Interviewer: The target is a PaaI family thioesterase from Alphaproteobacteria: MADRNPPLAGSNEDVTSGGWLGEVTEGEWKGWLKWMPGDPFEDHVGPFYARRDEQGIVCAFRPQAHNCNGGGMIHGGTLMTFADYALFMIPAQSGEMVHGVTVTMNSEFVGPARAGEMLTARGDVVRAGKSLVFVRGTISGEEGPVLAFSGTIKRINRR

The starting design is a 64-residue minibinder: LPGGPRIIEVTFRHNGAVRTMTFLAETQEEFQEIIDYLRALARRFPNPAEREGLLALTEEIARQ

Predicted starting complex, target first:
Amino acid sequence: MADRNPPLAGSNEDVTSGGWLGEVTEGEWKGWLKWMPGDPFEDHVGPFYARRDEQGIVCAFRPQAHNCNGGGMIHGGTLMTFADYALFMIPAQSGEMVHGVTVTMNSEFVGPARAGEMLTARGDVVRAGKSLVFVRGTISGEEGPVLAFSGTIKRINRR
Amino acid sequence: LPGGPRIIEVTFRHNGAVRTMTFLAETQEEFQEIIDYLRALARRFPNPAEREGLLALTEEIARQ
Repeated sequence: MADRNPPLAGSNEDVTSGGWLGEVTEGEWKGWLKWMPGDPFEDHVGPFYARRDEQGIVCAFRPQAHNCNGGGMIHGGTLMTFADYALFMIPAQSGEMVHGVTVTMNSEFVGPARAGEMLTARGDVVRAGKSLVFVRGTISGEEGPVLAFSGTIKRINRR
Repeated sequence: LPGGPRIIEVTFRHNGAVRTMTFLAETQEEFQEIIDYLRALARRFPNPAEREGLLALTEEIARQ
């Protein structure tokens, strides 16, 4: 016998259209959204989460020991992977779930980050064109900005 | 684009620091979208000299 519940409703509903995002039901991240059906690489580095709040879309995760380089610092690739995740989530704050691929990423490492610290990413779409979407954002930790990033998504038309 | 993809590299000053950005345009449409993006980005710069610098560079590139 299986329990069946309607999809959760609430402040995240406008970013869950089409079933791309699902709500986390337990643990630290209860009430946050995950990418569905998932992304194997991002799930390995993350998991990464997102939700809508009064400021727009916020992305988050908590890096762990496996996210560190050999010197025990957060690997730059971890931060770049999280930034790439955020590039695709940030457009949702204006109602668009972009289907495409990252073609450029520019970043500046501007502050420290530590394993166990919650990192967040926020940003905005600078311009959305017919072919390209230009997104920028900042990853922040407890002590302030960690990575400033911008990227270009090349649209892939489904059909 | 005639002759294949074009790589666009811009170096400019923002918040007192030098930044470099790189773009790839595979079509004339993408090239124009990159130009439009650079214009929009520059207009958001609060420092007038930095804004004018990026706008001028962007227009130079657009004439290519």

Where do they meet?

Designer: The binder's second strand and first helix lie against a sheet of the target and its Gly129 to Ser131 loop. The target offers hydrophobic Leu132 and Phe134, polar Asn106 and Ser150, and charged residues including Arg127, Arg136 and Lys154. All structures and binding outcomes here are computational predictions, judged by a model's interface score rather than measured.

Interviewer: How does Arg44→Lys, in the binder's first helix, fare?

Designer: It is level with the start by the score. Arginine forms a salt bridge with target Asp124 and rests against Val126. Lysine loses both contacts and still puts a positive charge near target Arg136, so those contacts seem to count for little here. The start remains the baseline.

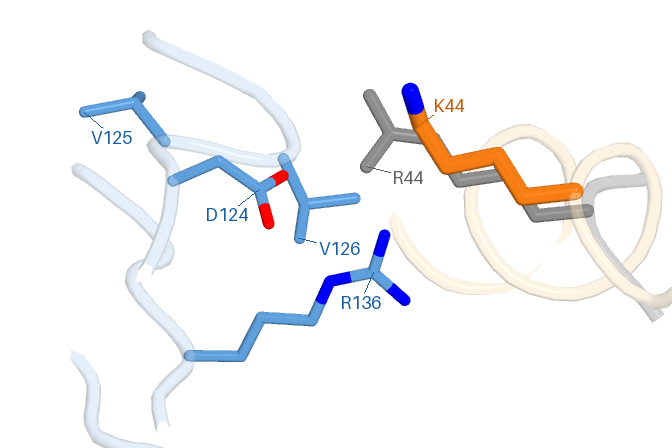
Binder swap Arg44→Lys, with the old side chain gray, the new one orange, and target Asp124, Val125, Val126 and Arg136 blue. Throughout, dashed lines are the polar contacts of just the one model drawn; the description keeps to bonds found in a majority of the models.

Interviewer: What about Glu33→Phe, in the same helix?

Designer: That candidate is a far poorer predicted binder. Glutamate hydrogen-bonds to the backbone of target Lys130, Ser131 and Leu132, which a phenyl ring cannot do. That probably explains the drop, but the model cannot place this candidate reliably, so its contacts are unknown.

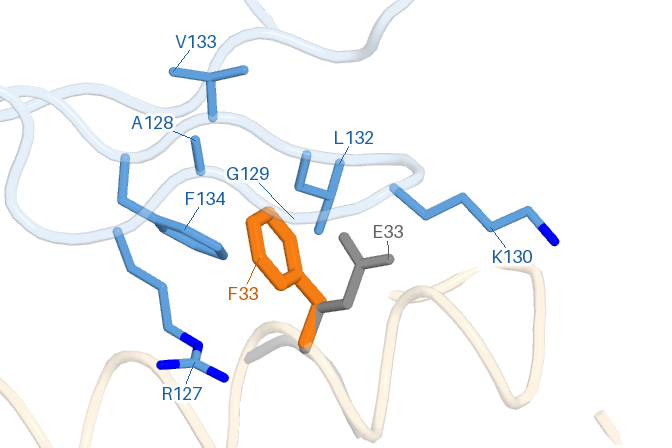
Glu33→Phe laid onto the earlier design's pose, with target residues including Gly129, Lys130 and Leu132.

Interviewer: And Thr22→Val, in the second strand?

Designer: Predicted binding is about the same, so threonine stays. Either residue only grazes target Thr104 and Asn106, suggesting the hydroxyl matters little. Binder Glu33 also stops packing against target Lys130, at no evident cost.

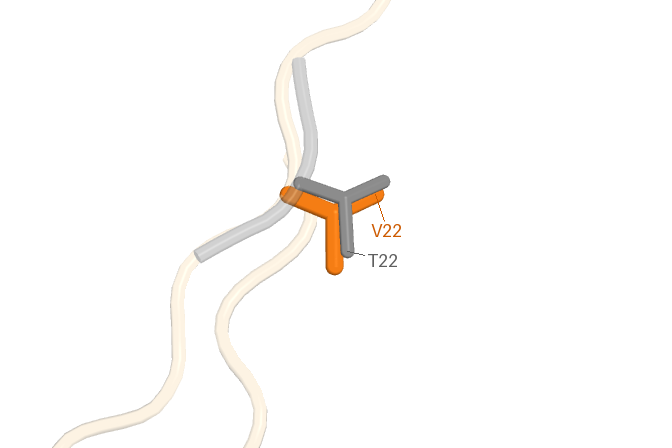
Thr22→Val, with no target residue close enough to be drawn.

Interviewer: What does Glu29→Ser do in the first helix?

Designer: It makes little difference by the score, and the baseline stands. Glutamate leans on target Lys130 and hydrogen-bonds to Ser131, while the shorter serine makes no lasting contact. Those interactions appear dispensable.

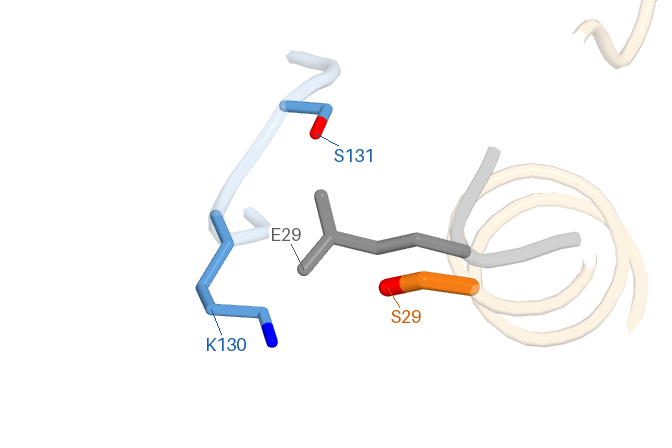
Glu29→Ser beside target Lys130 and Ser131.

Interviewer: How about Met21→Glu, in the second strand?

Designer: This swap is predicted to boost binding greatly, and the candidate becomes the baseline. Methionine simply lies against target Asn106. Glutamate keeps that contact and adds a salt bridge to Arg136 and a hydrogen bond to Ser150, so a carboxylate seems well suited to this polar, positive patch.

The surroundings change too. Binder Tyr37 now hydrogen-bonds to target Arg136, binder Leu41 packs against it, and the like charge of binder Arg44 is no longer close to it.

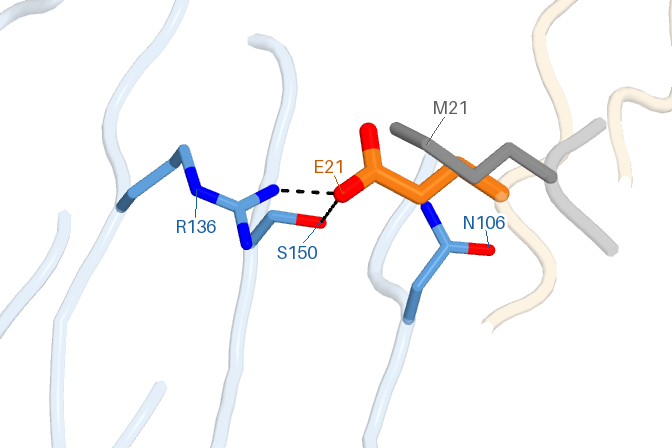
Met21→Glu with target Asn106, Arg136 and Ser150.

Interviewer: From that baseline, what happens with Leu41→Arg in the first helix?

Designer: It is inferior by the score, so leucine stays. Both side chains touch target Arg136, but arginine brings its own positive charge alongside. Repulsion is the likely cost.

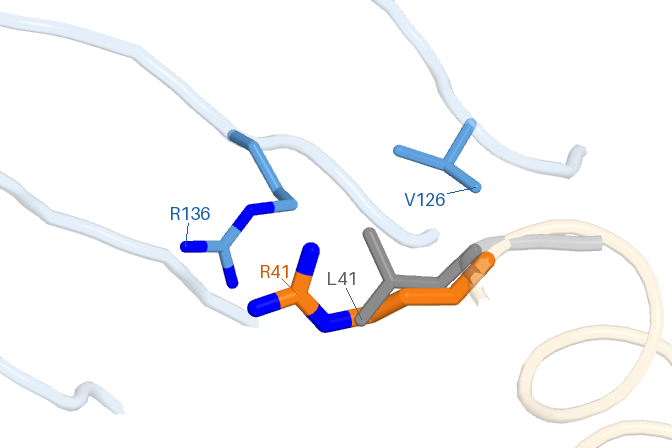
Leu41→Arg near target Val126 and Arg136.

Interviewer: And Phe23→Leu, in the second strand?

Designer: That gives a better predicted binder, and it is carried forward with Glu21. Leucine sits against target Phe134 just as phenylalanine does, while binder Glu29 loses its hydrogen bond to target Ser131. The smaller hydrophobic side chain may fit more comfortably, but the contacts don't explain the gain.

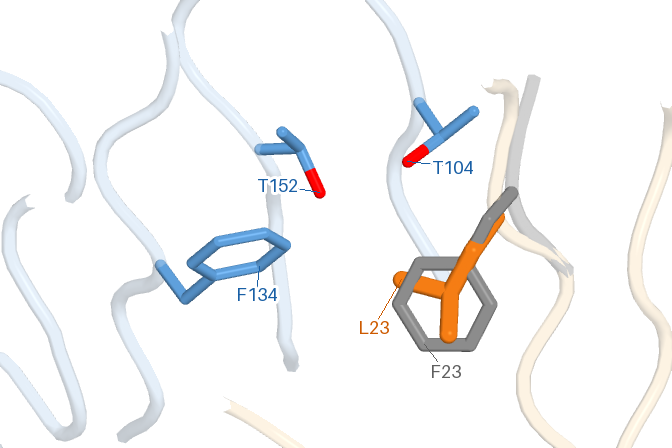
Phe23→Leu with target Thr104, Phe134 and Thr152.

Interviewer: What does Glu21→Trp do?

Designer: It is predicted to impair binding severely. Tryptophan lies against target Asn106 and Ser150, but the salt bridge to Arg136 and the hydrogen bond to Ser150 are gone. Binder Thr22 loses a backbone hydrogen bond to target Thr104, and binder Leu23 leaves target Phe134. Target Arg136 also loses its bond to binder Tyr37 and again has binder Arg44 nearby. The bulky ring probably adds disruption to the loss of charge.

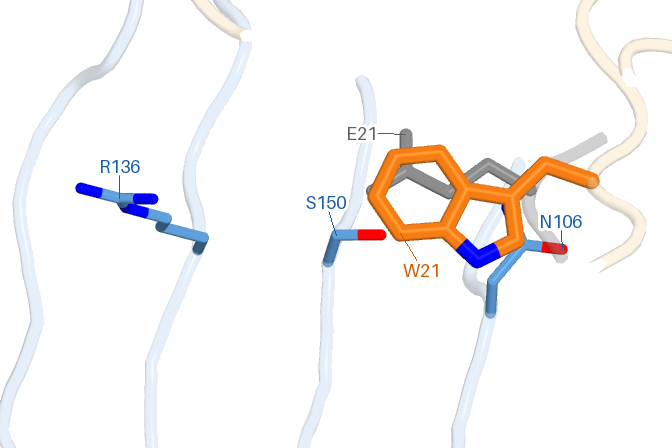
Glu21→Trp with target Asn106, Arg136 and Ser150.

Interviewer: Further along that strand, how does Leu24→Trp compare?

Designer: The candidate is a poorer predicted binder than the baseline. Leucine nestles against target Val103, whereas tryptophan gives that up and only brushes Thr104 and Leu132. Binder Tyr37 gains contact with target Arg127, and binder Thr22 loses its bond to target Thr104. The larger side chain apparently finds no matching surface.

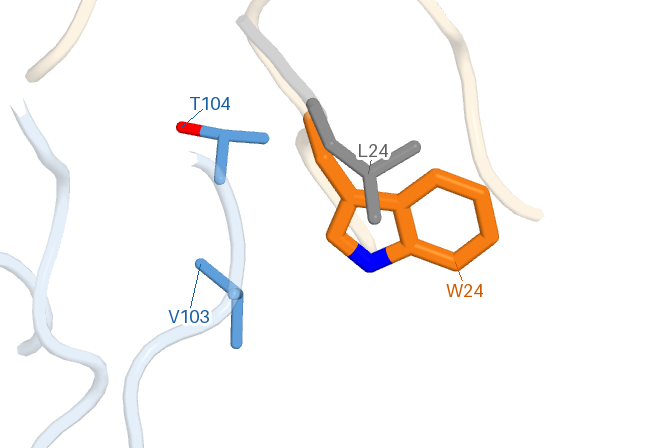
Leu24→Trp beside target Val103 and Thr104.

Interviewer: What about Glu21→Tyr?

Designer: It is predicted to diminish binding. Tyrosine touches target Asn106 and Ser150 without replacing glutamate's salt bridge or hydrogen bond. Target Arg136 loses its bond to binder Tyr37 and its packing with binder Leu41, and binder Thr22 loses its bond to target Thr104. Binder Arg44 gains a hydrogen bond to the backbone of target Val126, but sits near Arg136 again. A neutral hydroxyl seems no substitute for the carboxylate.

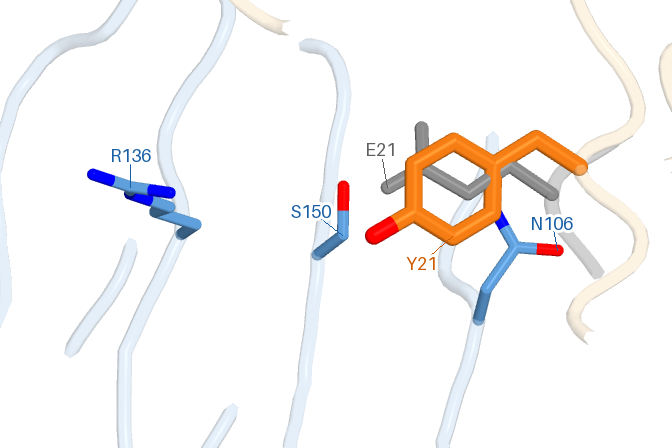
Glu21→Tyr with target Asn106, Arg136 and Ser150.

Interviewer: Back in the helix, how does Glu33→Asp fare?

Designer: By the score it is inferior, so glutamate stays. Aspartate keeps the hydrogen bonds to the backbone of target Lys130, Ser131 and Leu132. It still touches Gly129, but its other packing shifts from Ser131 to Leu132 and Phe134. Binder Glu29 regains its bond to target Ser131, while binder Thr22 loses its bond to target Thr104. The shorter side chain may make the binder shift to reach the loop, though the contacts don't settle the cause.

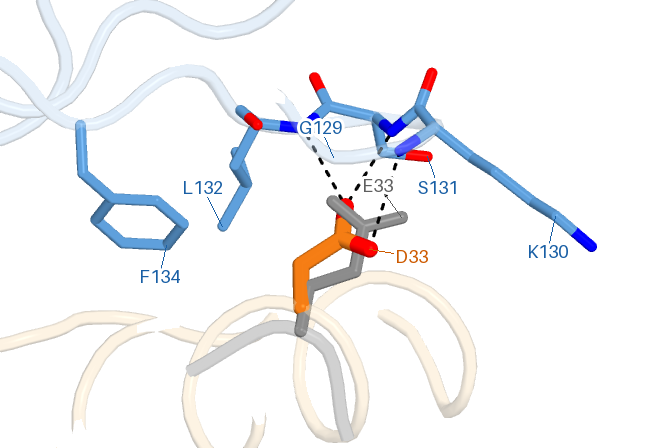
Glu33→Asp with target Gly129, Lys130, Ser131, Leu132 and Phe134.

Interviewer: And Glu33→Trp?

Designer: That candidate is far inferior by the score. As with phenylalanine, no dependable bound arrangement emerges. A large aromatic group presumably cannot reproduce the carboxylate's hold on the target's backbone.

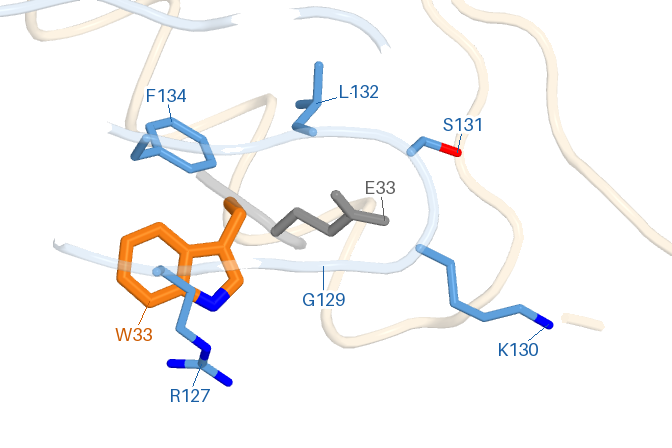
Glu33→Trp with target residues including Gly129, Lys130, Ser131 and Leu132.

Interviewer: What comes of Thr22→Ser, in the second strand?

Designer: Predicted binding hardly moves, and the baseline is unchanged. Here threonine makes backbone hydrogen bonds with target Thr104 and Asn106, and serine keeps only the bond to Asn106. So losing the Thr104 bond is unlikely, by itself, to explain why other candidates fall behind.

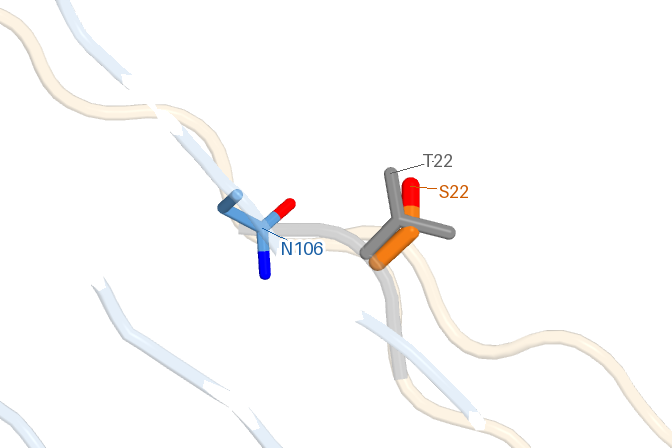
Thr22→Ser beside target Asn106.

Interviewer: How does Glu21→Leu compare?

Designer: It makes a poorer predicted binder. Like methionine, leucine rests on target Asn106 and offers nothing polar to Arg136 or Ser150, which probably accounts for the decline. The knock-on changes match those of tryptophan at this position, including binder Leu23 leaving target Phe134 and binder Tyr37 losing its bond to target Arg136.

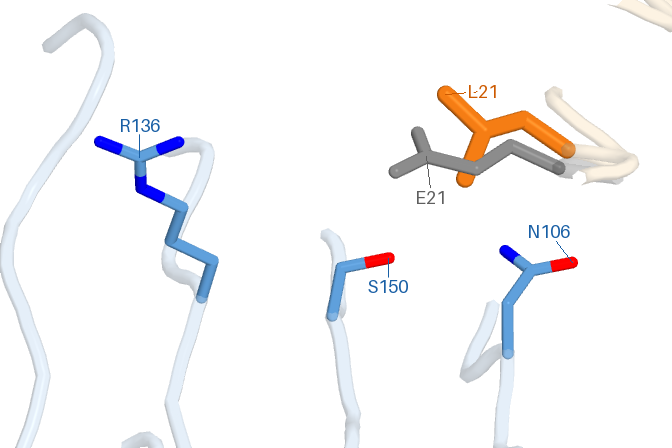
Glu21→Leu with target Asn106, Arg136 and Ser150.

Interviewer: And Glu21→Pro?

Designer: Proline is predicted to diminish binding sharply. It scarcely reaches target Asn106 and loses glutamate's polar contacts. Binder Tyr37 trades its bond to target Arg136 for packing against Arg127, and binder Leu41 moves from target Arg136 to Val126. Binder Arg44 is near Arg136 again, and the bond to target Thr104 goes. With its constrained ring and no backbone NH, proline may also distort the strand.

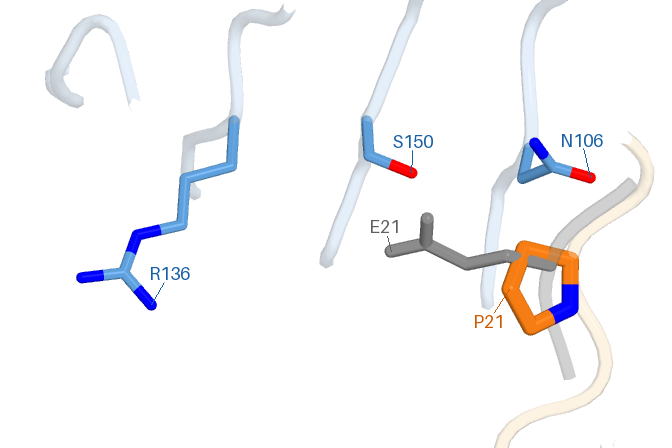
Glu21→Pro with target Asn106, Arg136 and Ser150.

Interviewer: What about Arg19→Ile, in the same strand?

Designer: The candidate and the baseline are roughly tied by the score, so arginine stays. Its salt bridge with target Glu108 gives way to a glancing contact, while binder Tyr37 picks up packing against target Arg127. That bridge appears to add little overall.

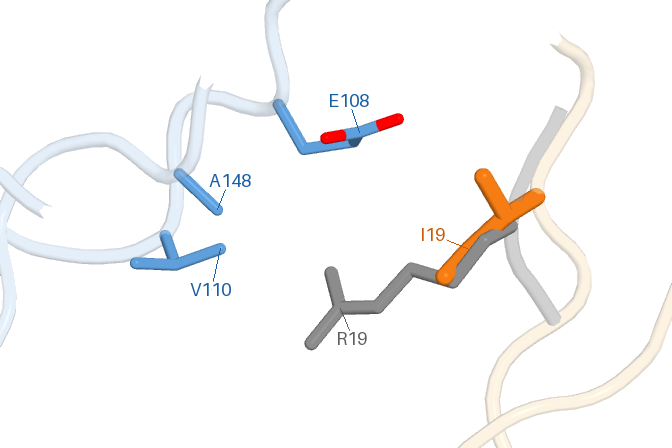
Arg19→Ile with target Glu108, Val110 and Ala148.

Interviewer: How does His14→Glu, in the first strand, fare?

Designer: It is predicted to improve binding and joins the baseline. Histidine only skims target Arg136, whereas glutamate forms a salt bridge with it, alongside the one from binder Glu21. Binder Tyr37 loses its hydrogen bond to that arginine, but the added charge pairing seems to outweigh the loss.

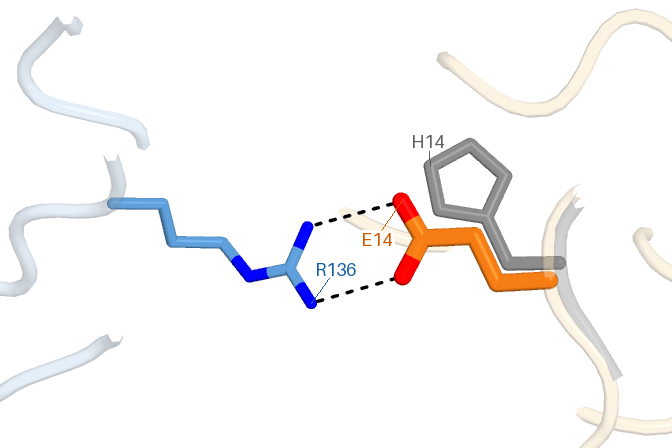
His14→Glu beside target Arg136.

Interviewer: Which candidate ranks highest overall?

Designer: The one combining His14→Glu, Met21→Glu and Phe23→Leu. It is a far better predicted binder than the start, and its interface is modelled with confidence. Its sequence is: LPGGPRIIEVTFRENGAVRTETLLAETQEEFQEIIDYLRALARRFPNPAEREGLLALTEEIARQ

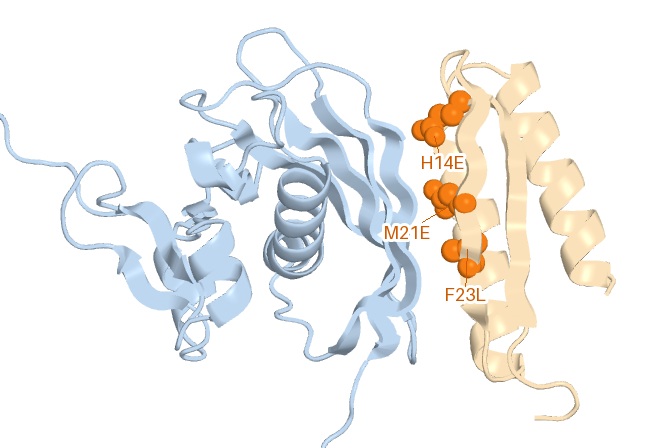
The whole final complex, with the target pale blue, the binder pale orange, and the side chains from His14→Glu, Met21→Glu and Phe23→Leu as orange spheres.

Interviewer: So what does this target want from a binder?

Designer: The predictions favor well-placed carboxylates. Glutamates at binder positions 14 and 21 pair with target Arg136, and the one at 21 also reaches Ser150. Glutamate at binder position 33 holds the backbone of target Lys130 to Leu132, where even aspartate does less well. They also favor moderately sized hydrophobic side chains, with leucines at binder positions 23, 24 and 41 against target Phe134, Val103 and Arg136, respectively.

Binder Ile34 and Tyr37 add packing, binder Glu26 and Glu30 pair with target Lys154, and binder Asp36 pairs with target Arg127, though no swap tests these. Binder positions 19, 22, 29 and 44 tolerate the swaps tried. The predictions argue against uncharged residues at 21, aromatic rings at 33, tryptophan at 24, and a positive charge at 41 beside target Arg136.